The target is methylmalonyl-CoA epimerase from Chloroflexota.

Target sequence: MPFKIDHIAIVVENIEDALHVYRDALGLPLERIEDVPIEGVRTAFLPLPNGGGEIELVQPTQPDTGVAKFLRKRGEGIHHICLTVNDIEAAMRTLSARGLQVLEETPRLGAQGQKYVFIHPKSAHGVLLELYEKPE

Starting nanobody, numbered sequentially along the chain: QVQLVESGGGLVQPGGSLRLSCVASGFTFSNYAMNWFRQAPGKEREFVAGVYSGGGYKYYADSVKGRFTVSRDDAKNTVYLQMNSLKPEDTGVYYCKRREGKYYTALWGQGTQVTVSS

Structure prediction before any mutation:
């Protein structure tokens, strides 16, 4: 079951403009930017100090992706909240039994081998939730 | 081809100084955080120092604070480690690392040997 916020992903039109708020005004350090053409996004990563999770600023770079559609339809804003769990398969079973719609039948794998799933926003009052598997 | 190449290691007496360099190629270096790690014989690799994209934030292991300085020159695709007041405990192979990201795995250099001995 969830024990930490991993990140909050925010869709923005332009990362450099958003950095005026998140890096320059709020003082969050910019750790890195990843360009991911196959996913059609550019993402800036701003960790909070003391292991408080991170802000991800997500800029669409292609017109027909889920992030691009989000931006056109809803404008800039929070795209999803990611929570960490220590056993993703157990969490999927428990949450499904509790009536949440887990979008994947089996966990997806990230580039670091981390397992993750999404929960449909209908199950969470309009919020897209992501679960990452990480050790406590 | 994506790679990191360290240089600048060598043999130095206690109290001496060395400057390590790591030249990156094959990726947009300025976008990434860069780290230095070291490995003493029979030990695991341990974190030494890191620097965020653009050089805006630097951080150090407690054992090297005040003695080592990390820096970067994005125009030369190079990260540096200035090591002052060296101790025998600093002996080991020093590795440059492009820190793992959400969409990319870590990239490691081959290492450069630092030996601090009288």
């Amino acid at each position: 079951m969830p024990f930490k916020i991993d990140h909050i992903a925010i869709v923005v039109e332009n990362i450099e403009d958003a950095l005026h708020v998140y890096r320059d005004a709020l003082g969050l350090p910019l750790e890195r930017i990843e360009d991911v053409p196959i996913e059609g996004v550019r993402t800036a990563f701003l960790p909070l100090p003391n292991g408080g999770g991170e802000i991800e600023l997500v800029q669409p770079t292609q017109p027909d992706t889920g992030v691009a559609k989000f931006l056109r339809k809803r404008g800039e804003g929070i795209h999803h909240i990611c929570l960490t769990v220590n056993d993703i398969e157990a969490a999927m079973r428990t949450l499904s039994a509790r009536g949440l719609q887990v979008l994947e039948e089996t966990p997806r794998l990230g580039a670091q081998g981390q397992k993750y799933v999404f929960i449909h926003p209908k199950s969470a009052h309009g919020v897209l939730l992501e679960l990452y598997e990480k050790p406590e | 081809q994506v790679q990191l190449v360290e240089s600048g290691g060598g043999l130095v007496q206690p109290g001496g100084s060395l400057r390590l360099s790591c030249v990156a190629s094959g990726f947009t270096f300025s976008n990434y955080a860069m780290n230095w790690f070291r490995q003493a014989p029979g030990k695991e690799r341990e974190f030494v120092a890191g620097v965020y994209s653009g050089g805006g934030y630097k951080y150090y292991a407690d054992s090297v604070k005040g003695r080592f300085t990390v820096s970067r020159d994005d125009a030369k695709n190079t990260v540096y480690l200035q090591m002052n007041s060296l101790k025998p405990e600093d002996t080991g192979v020093y590795y440059c690392k492009r820190r793992e990201g959400k969409y990319y795995t870590a990239l490691w250099g081959q290492g450069t040997q630092v030996t601090v001995s009288s």

All structures and binding outcomes here are computed predictions, not measurements.

The first step is Tyr57Phe + Lys102Asn, and binding is expected to fall sharply. The variant cannot be placed reliably on the target. In the starting design, CDR2's Tyr57 rests against target Pro29, and CDR3's Lys102 forms a salt bridge with target Glu56. Losing that charge is a plausible cause, though the mutations are not separated. The starting design remains the current lead.

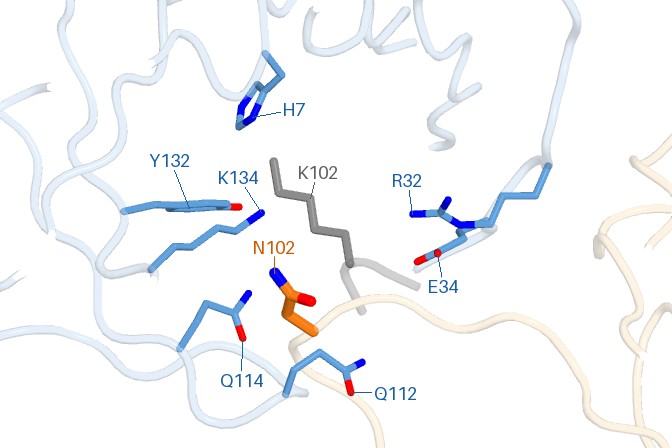
Lys102Asn laid onto the earlier design's pose near target Glu34, Gln112 and Tyr132, with the old side chain gray, the new one orange and target residues blue. These views use one predicted model apiece and draw its polar contacts as dashes; the text follows the consensus of the predictions, so the two can differ.

With Arg99Lys + Glu100Gly, predicted engagement of the target intensifies greatly. Lys99 keeps the salt bridge to target Glu31, while Gly100 gives up most contact with target Gln112. CDR1's Tyr32 now meets target Arg32 and Glu34, and binder Ala33 meets Glu31, although Lys102 loses its Glu56 bridge. Removing an acidic side chain may let the loops settle against this acid-rich surface. Both mutations enter the current lead.

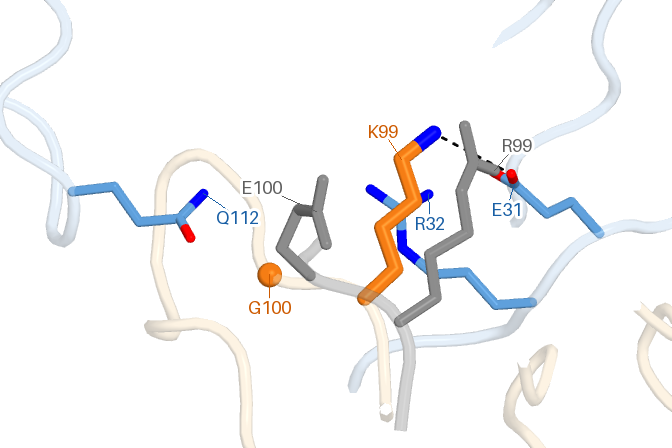
Arg99Lys + Glu100Gly with target Glu31, Arg32 and Gln112.

Think of Met34Leu + Ser53Val as a predicted upgrade to binding. Binder position 34 has no stable target contact either way. At CDR2 position 53, the backbone hydrogen bond shifts from target Glu31 to Leu30, whose greasy side chain plausibly suits valine better than serine. Binder Tyr57 also gains a hydrogen bond to the target's Gly27 backbone. Both mutations are carried forward.

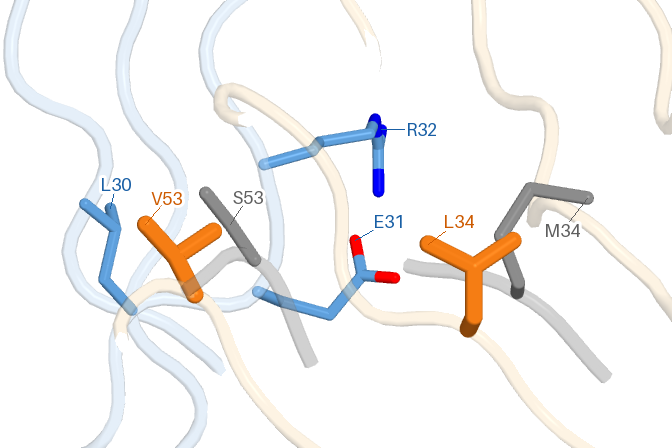
Ser53Val + Met34Leu with target Leu30, Glu31 and Arg32.

Relative to the current lead, Gly100His + Thr105Ser makes the modelled interaction much weaker. No dependable complex emerges, so new contacts cannot be read. Histidine may crowd the spot beside target Arg32 and Gln112, while serine removes a methyl group from a residue lying against target Ala111 and Gln112.

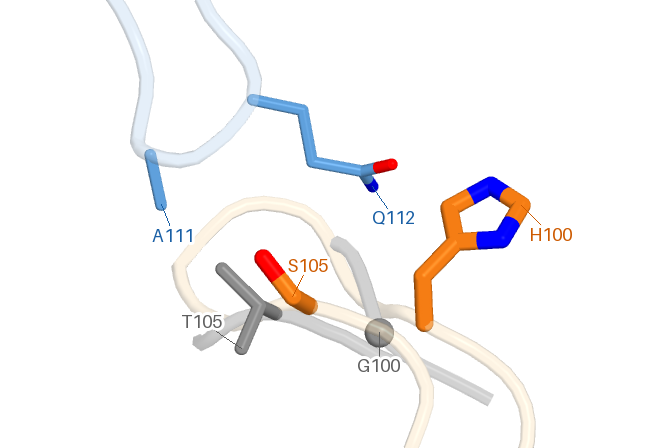
Thr105Ser + Gly100His with target Ala111 and Gln112.

Adding Val53Thr + Tyr104Arg should make binding far weaker, by prediction. Thr53 adds a hydrogen bond to the target's Leu30 backbone, and Arg104 retains the tyrosine's contact with target Glu34 and its bond to the Asp35 backbone. Binder Tyr57 loses its Gly27 bond, but the contacts hardly explain so large a drop.

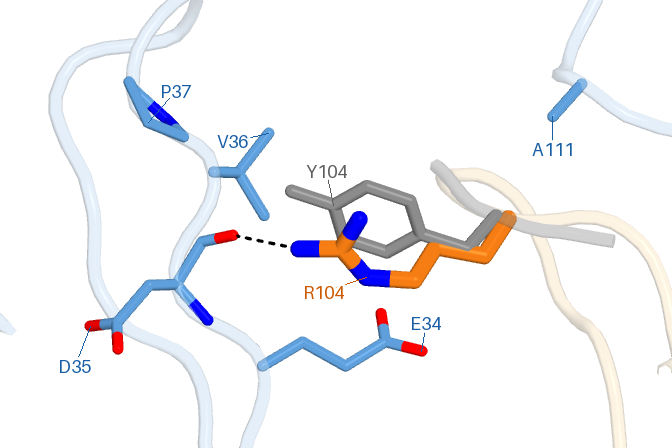
Tyr104Arg with target Glu34, Asp35, Val36 and Pro37.

Once Tyr32Phe + Lys99Arg is considered, binding is expected to decrease. Without its hydroxyl, binder residue 32 still meets target Arg32 but loses Glu34. Arg99 preserves the lysine's salt bridge to target Glu54, yet sits near target Lys134 as well as Arg32. Both lost contact and added repulsion could contribute.

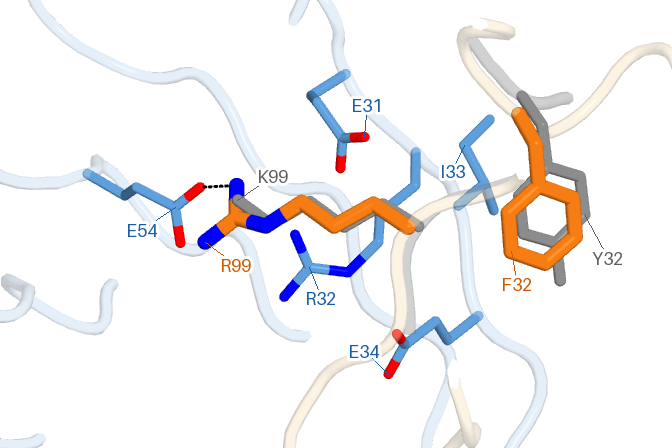
Lys99Arg + Tyr32Phe with target Glu31, Arg32, Glu34 and Glu54.

With Asn31His + Tyr32Phe, predicted engagement wanes. In CDR1, His31 keeps the packing and backbone pairing with target Ile33, whereas Phe32 again lets go of target Glu34. The repetition suggests that the tyrosine hydroxyl matters, though this mutation is never tested alone.

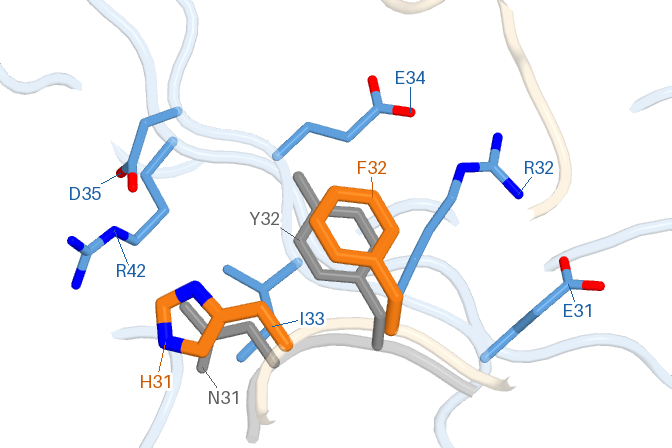
Asn31His + Tyr32Phe with target Arg32, Ile33 and Glu34.

Think of Asn31Ser + Gly101Leu as a major downgrade to predicted binding. The variant's placement is too uncertain to interpret. In the current lead, Asn31 pairs with target Ile33, and the Gly101 backbone hydrogen-bonds to target Gln112 and Gln114. Leucine may be too bulky where CDR3 approaches so closely.

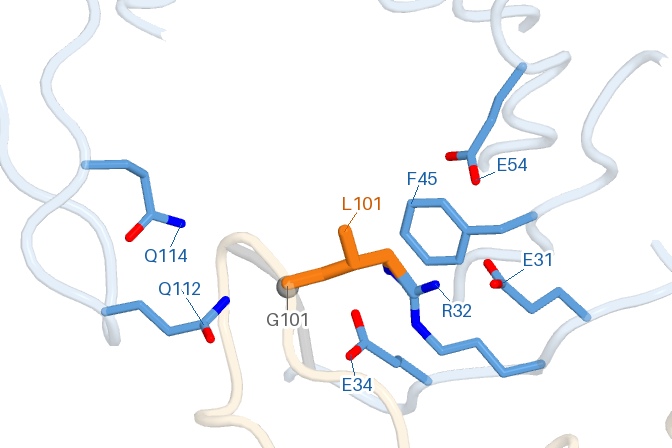
Gly101Leu with target Arg32, Glu34, Gln112 and Gln114.

Relative to the current lead, Gly100Glu + Thr105Pro makes the modelled interaction far weaker. The restored glutamate leans on target Gln112, while Pro105 only grazes that residue and leaves target Ala111. Binder Tyr32 loses target Glu34, a contact that first appeared alongside Gly100, so glutamate may be undoing that fit.

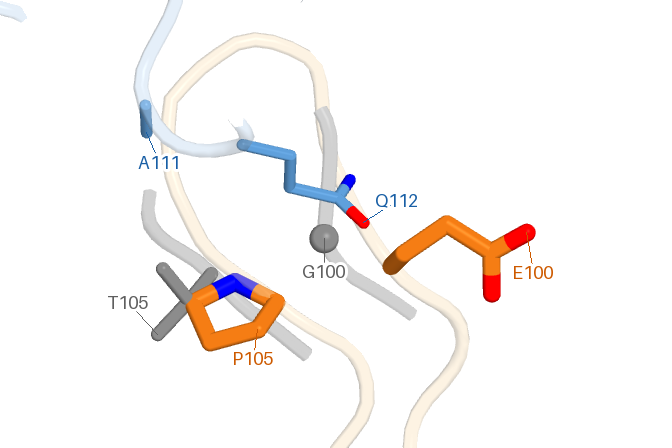
Thr105Pro + Gly100Glu with target Ala111 and Gln112.

Adding Tyr52Ser + Gly101Ser should leave predicted binding about the same. Serine surrenders most of CDR2 Tyr52's broad contact with target Pro29, Leu30, Glu31 and Pro47. However, Ser101 keeps the backbone bonds to target Gln112 and Gln114 and adds a hydrogen bond to Glu34, while binder Tyr59 reaches Pro29. Gains may offset losses, and the current lead stays unchanged.

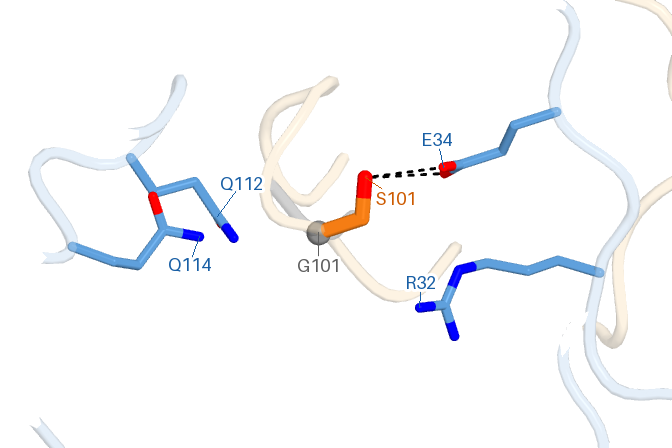
Gly101Ser with target Glu34, Gln112 and Gln114.

Once Tyr52Val + Tyr104Phe is considered, binding is expected to decline. Val52 retains only target Pro29 from the tyrosine's patch. Phe104 still lies against target Glu34 but has no hydroxyl to bond with the Asp35 backbone. Nothing visible compensates for either loss.

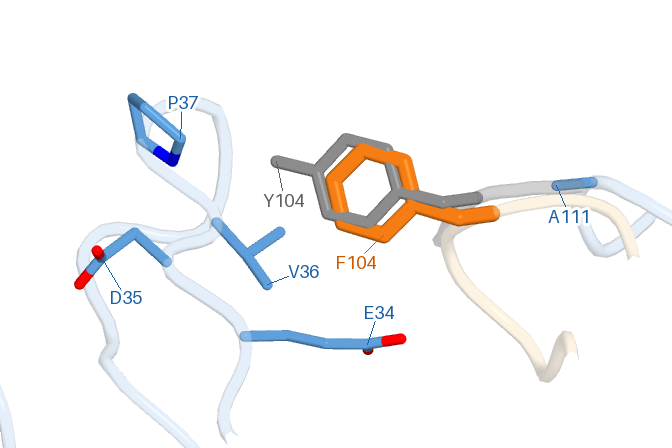
Tyr104Phe with target Glu34, Asp35 and Val36.

With Tyr52Asn + Tyr104His, modelled engagement weakens. Asn52 likewise reaches only target Pro29. His104 hydrogen-bonds to target Glu34 instead of the Asp35 backbone, and binder Tyr103 loses target Glu39. These shorter side chains seem unable to cover what the tyrosines do.

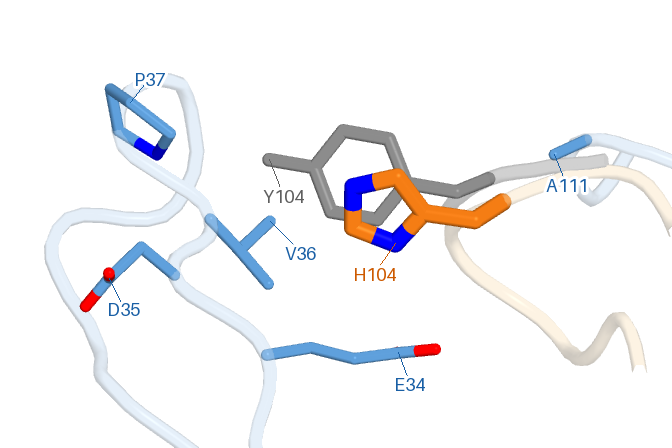
Tyr104His with target Glu34, Asp35 and Val36.

Think of Gly56Ile + Thr105Pro as a predicted gain in binding. Binder position 56 has no lasting target contact before or after, Pro105 merely brushes target Ala111 and Gln112, and Tyr57 loses its bond to target Gly27. The contacts do not explain the gain, though stiffer loops might. Both mutations join the current lead, and proline's presence here points to Glu100 as the earlier liability.

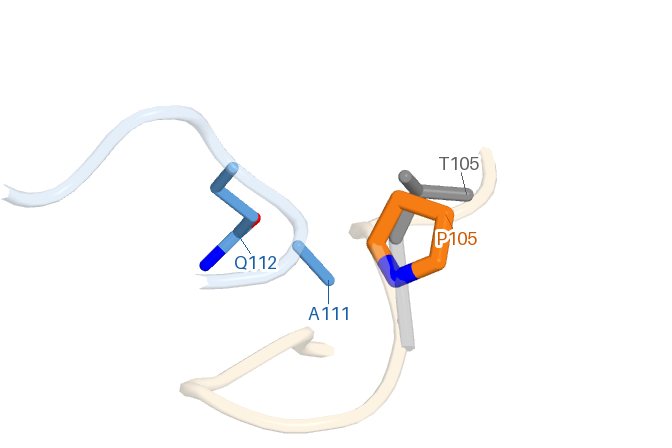
Thr105Pro with target Ala111 and Gln112.

Relative to the current lead, Gly100Gln + Tyr103Met makes the predicted interaction much weaker. Gln100 adds no real contact, and Met103 keeps target Val36 but trades Glu39 for Ala111. Binder Gly101 loses its bond to target Gln114, and Lys102 loses both its backbone pairing with Ala111 and its contact with target Tyr116. CDR3 appears to be unseated, despite new contacts from binder Tyr57.

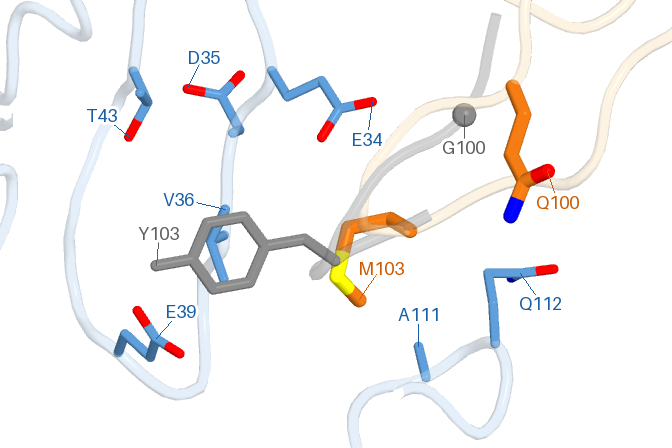
Tyr103Met + Gly100Gln with target Val36, Glu39, Ala111 and Gln112.

Adding Asn31Asp + Gly100Ser should weaken predicted binding. Asp31 preserves the contacts with target Ile33, and Ser100 gains a hydrogen bond to target Gln112. Yet binder Tyr32, Gly101 and Lys102 lose their links to target Glu34, Gln114 and Ala111, respectively, as other CDR3 backbone bonds form. Even a small side chain at 100 may shift the loop, although the added negative charge could also cost.

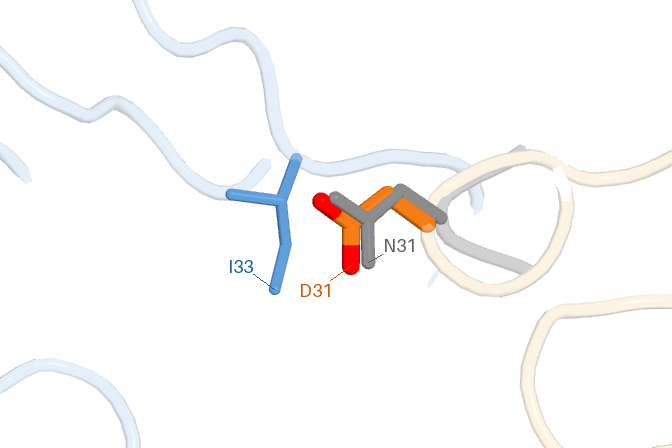
Asn31Asp with target Ile33.

Once Tyr52Gly + Tyr104Ser is considered, binding is expected to drop. Gly52 only skims target Leu30. Ser104 hydrogen-bonds to target Glu34 but gives up the ring's packing and the Asp35 bond. Binder Ile56 and Tyr57 pick up target Arg23, apparently too little to replace the aromatic surface.

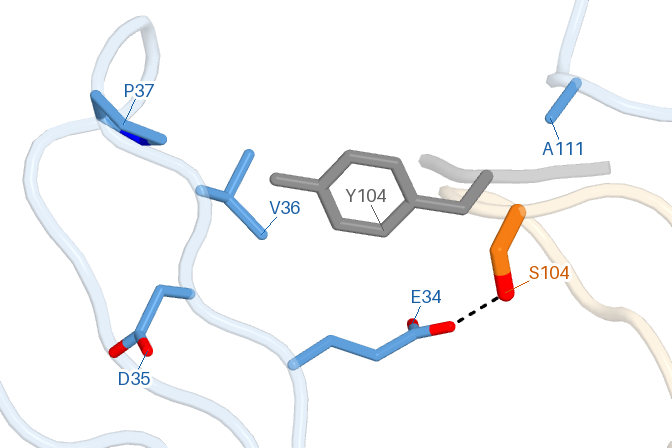
Tyr104Ser with target Glu34, Asp35 and Val36.

With Lys99Arg + Gly100Glu, predicted engagement falls steeply. Arg99 makes much the same contacts as lysine, including the bridge to target Glu54, while Glu100 scarcely reaches the target. Binder Tyr32, Gly101 and Lys102 lose target Glu34, Gln114 and Tyr132, respectively. This reversal of the second step again suggests that position 100 controls how the neighboring residues sit.

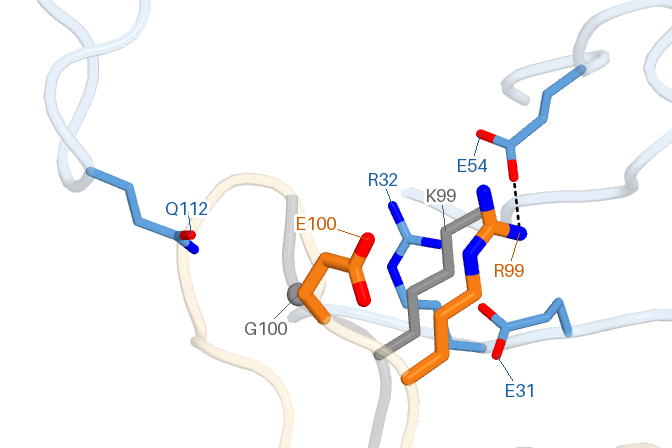
Lys99Arg + Gly100Glu with target Glu31, Arg32, Glu54 and Gln112.

The best design overall carries Met34Leu + Ser53Val + Gly56Ile + Arg99Lys + Glu100Gly + Thr105Pro. It has a confidently modelled interface and is predicted to bind far better than the start.

Final sequence: QVQLVESGGGLVQPGGSLRLSCVASGFTFSNYALNWFRQAPGKEREFVAGVYVGGIYKYYADSVKGRFTVSRDDAKNTVYLQMNSLKPEDTGVYYCKRKGGKYYPALWGQGTQVTVSS

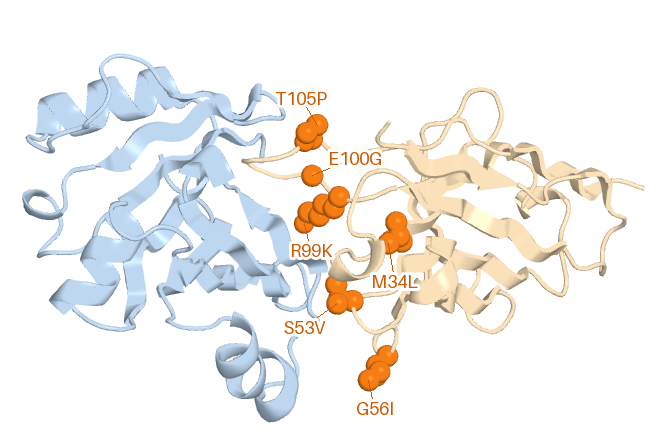
The whole final complex, with the target pale blue, the binder pale orange and side chains that differ from the start as orange spheres.

The predictions favor a binder that follows the target from Pro29 to Asp35, with binder Asn31, Ala33 and Val53 pairing their backbones with target Ile33, Glu31 and Leu30. Tyrosine is preferred at binder position 32, against target Arg32 and Glu34, and at 104, against Glu34 and the Asp35 backbone. Tyr52 covers the patch around target Pro29, though serine is tolerated alongside Ser101, and Tyr103 covers target Val36 and Glu39.

In CDR3, the predictions favor lysines at 99 and 102, which bridge to target Glu54 and Glu130, with Lys102 also lying against target Tyr116 and Tyr132. Between them they favor glycine at 100 and a small residue at 101, whose backbone can reach target Gln112 and Gln114. They disfavor any tested side chain at 100, with glutamate the best-supported liability, as well as bulk at 101, loss of charge at 102 and replacement of Tyr32 or Tyr104. Because every step pairs two mutations, these individual preferences remain inferences.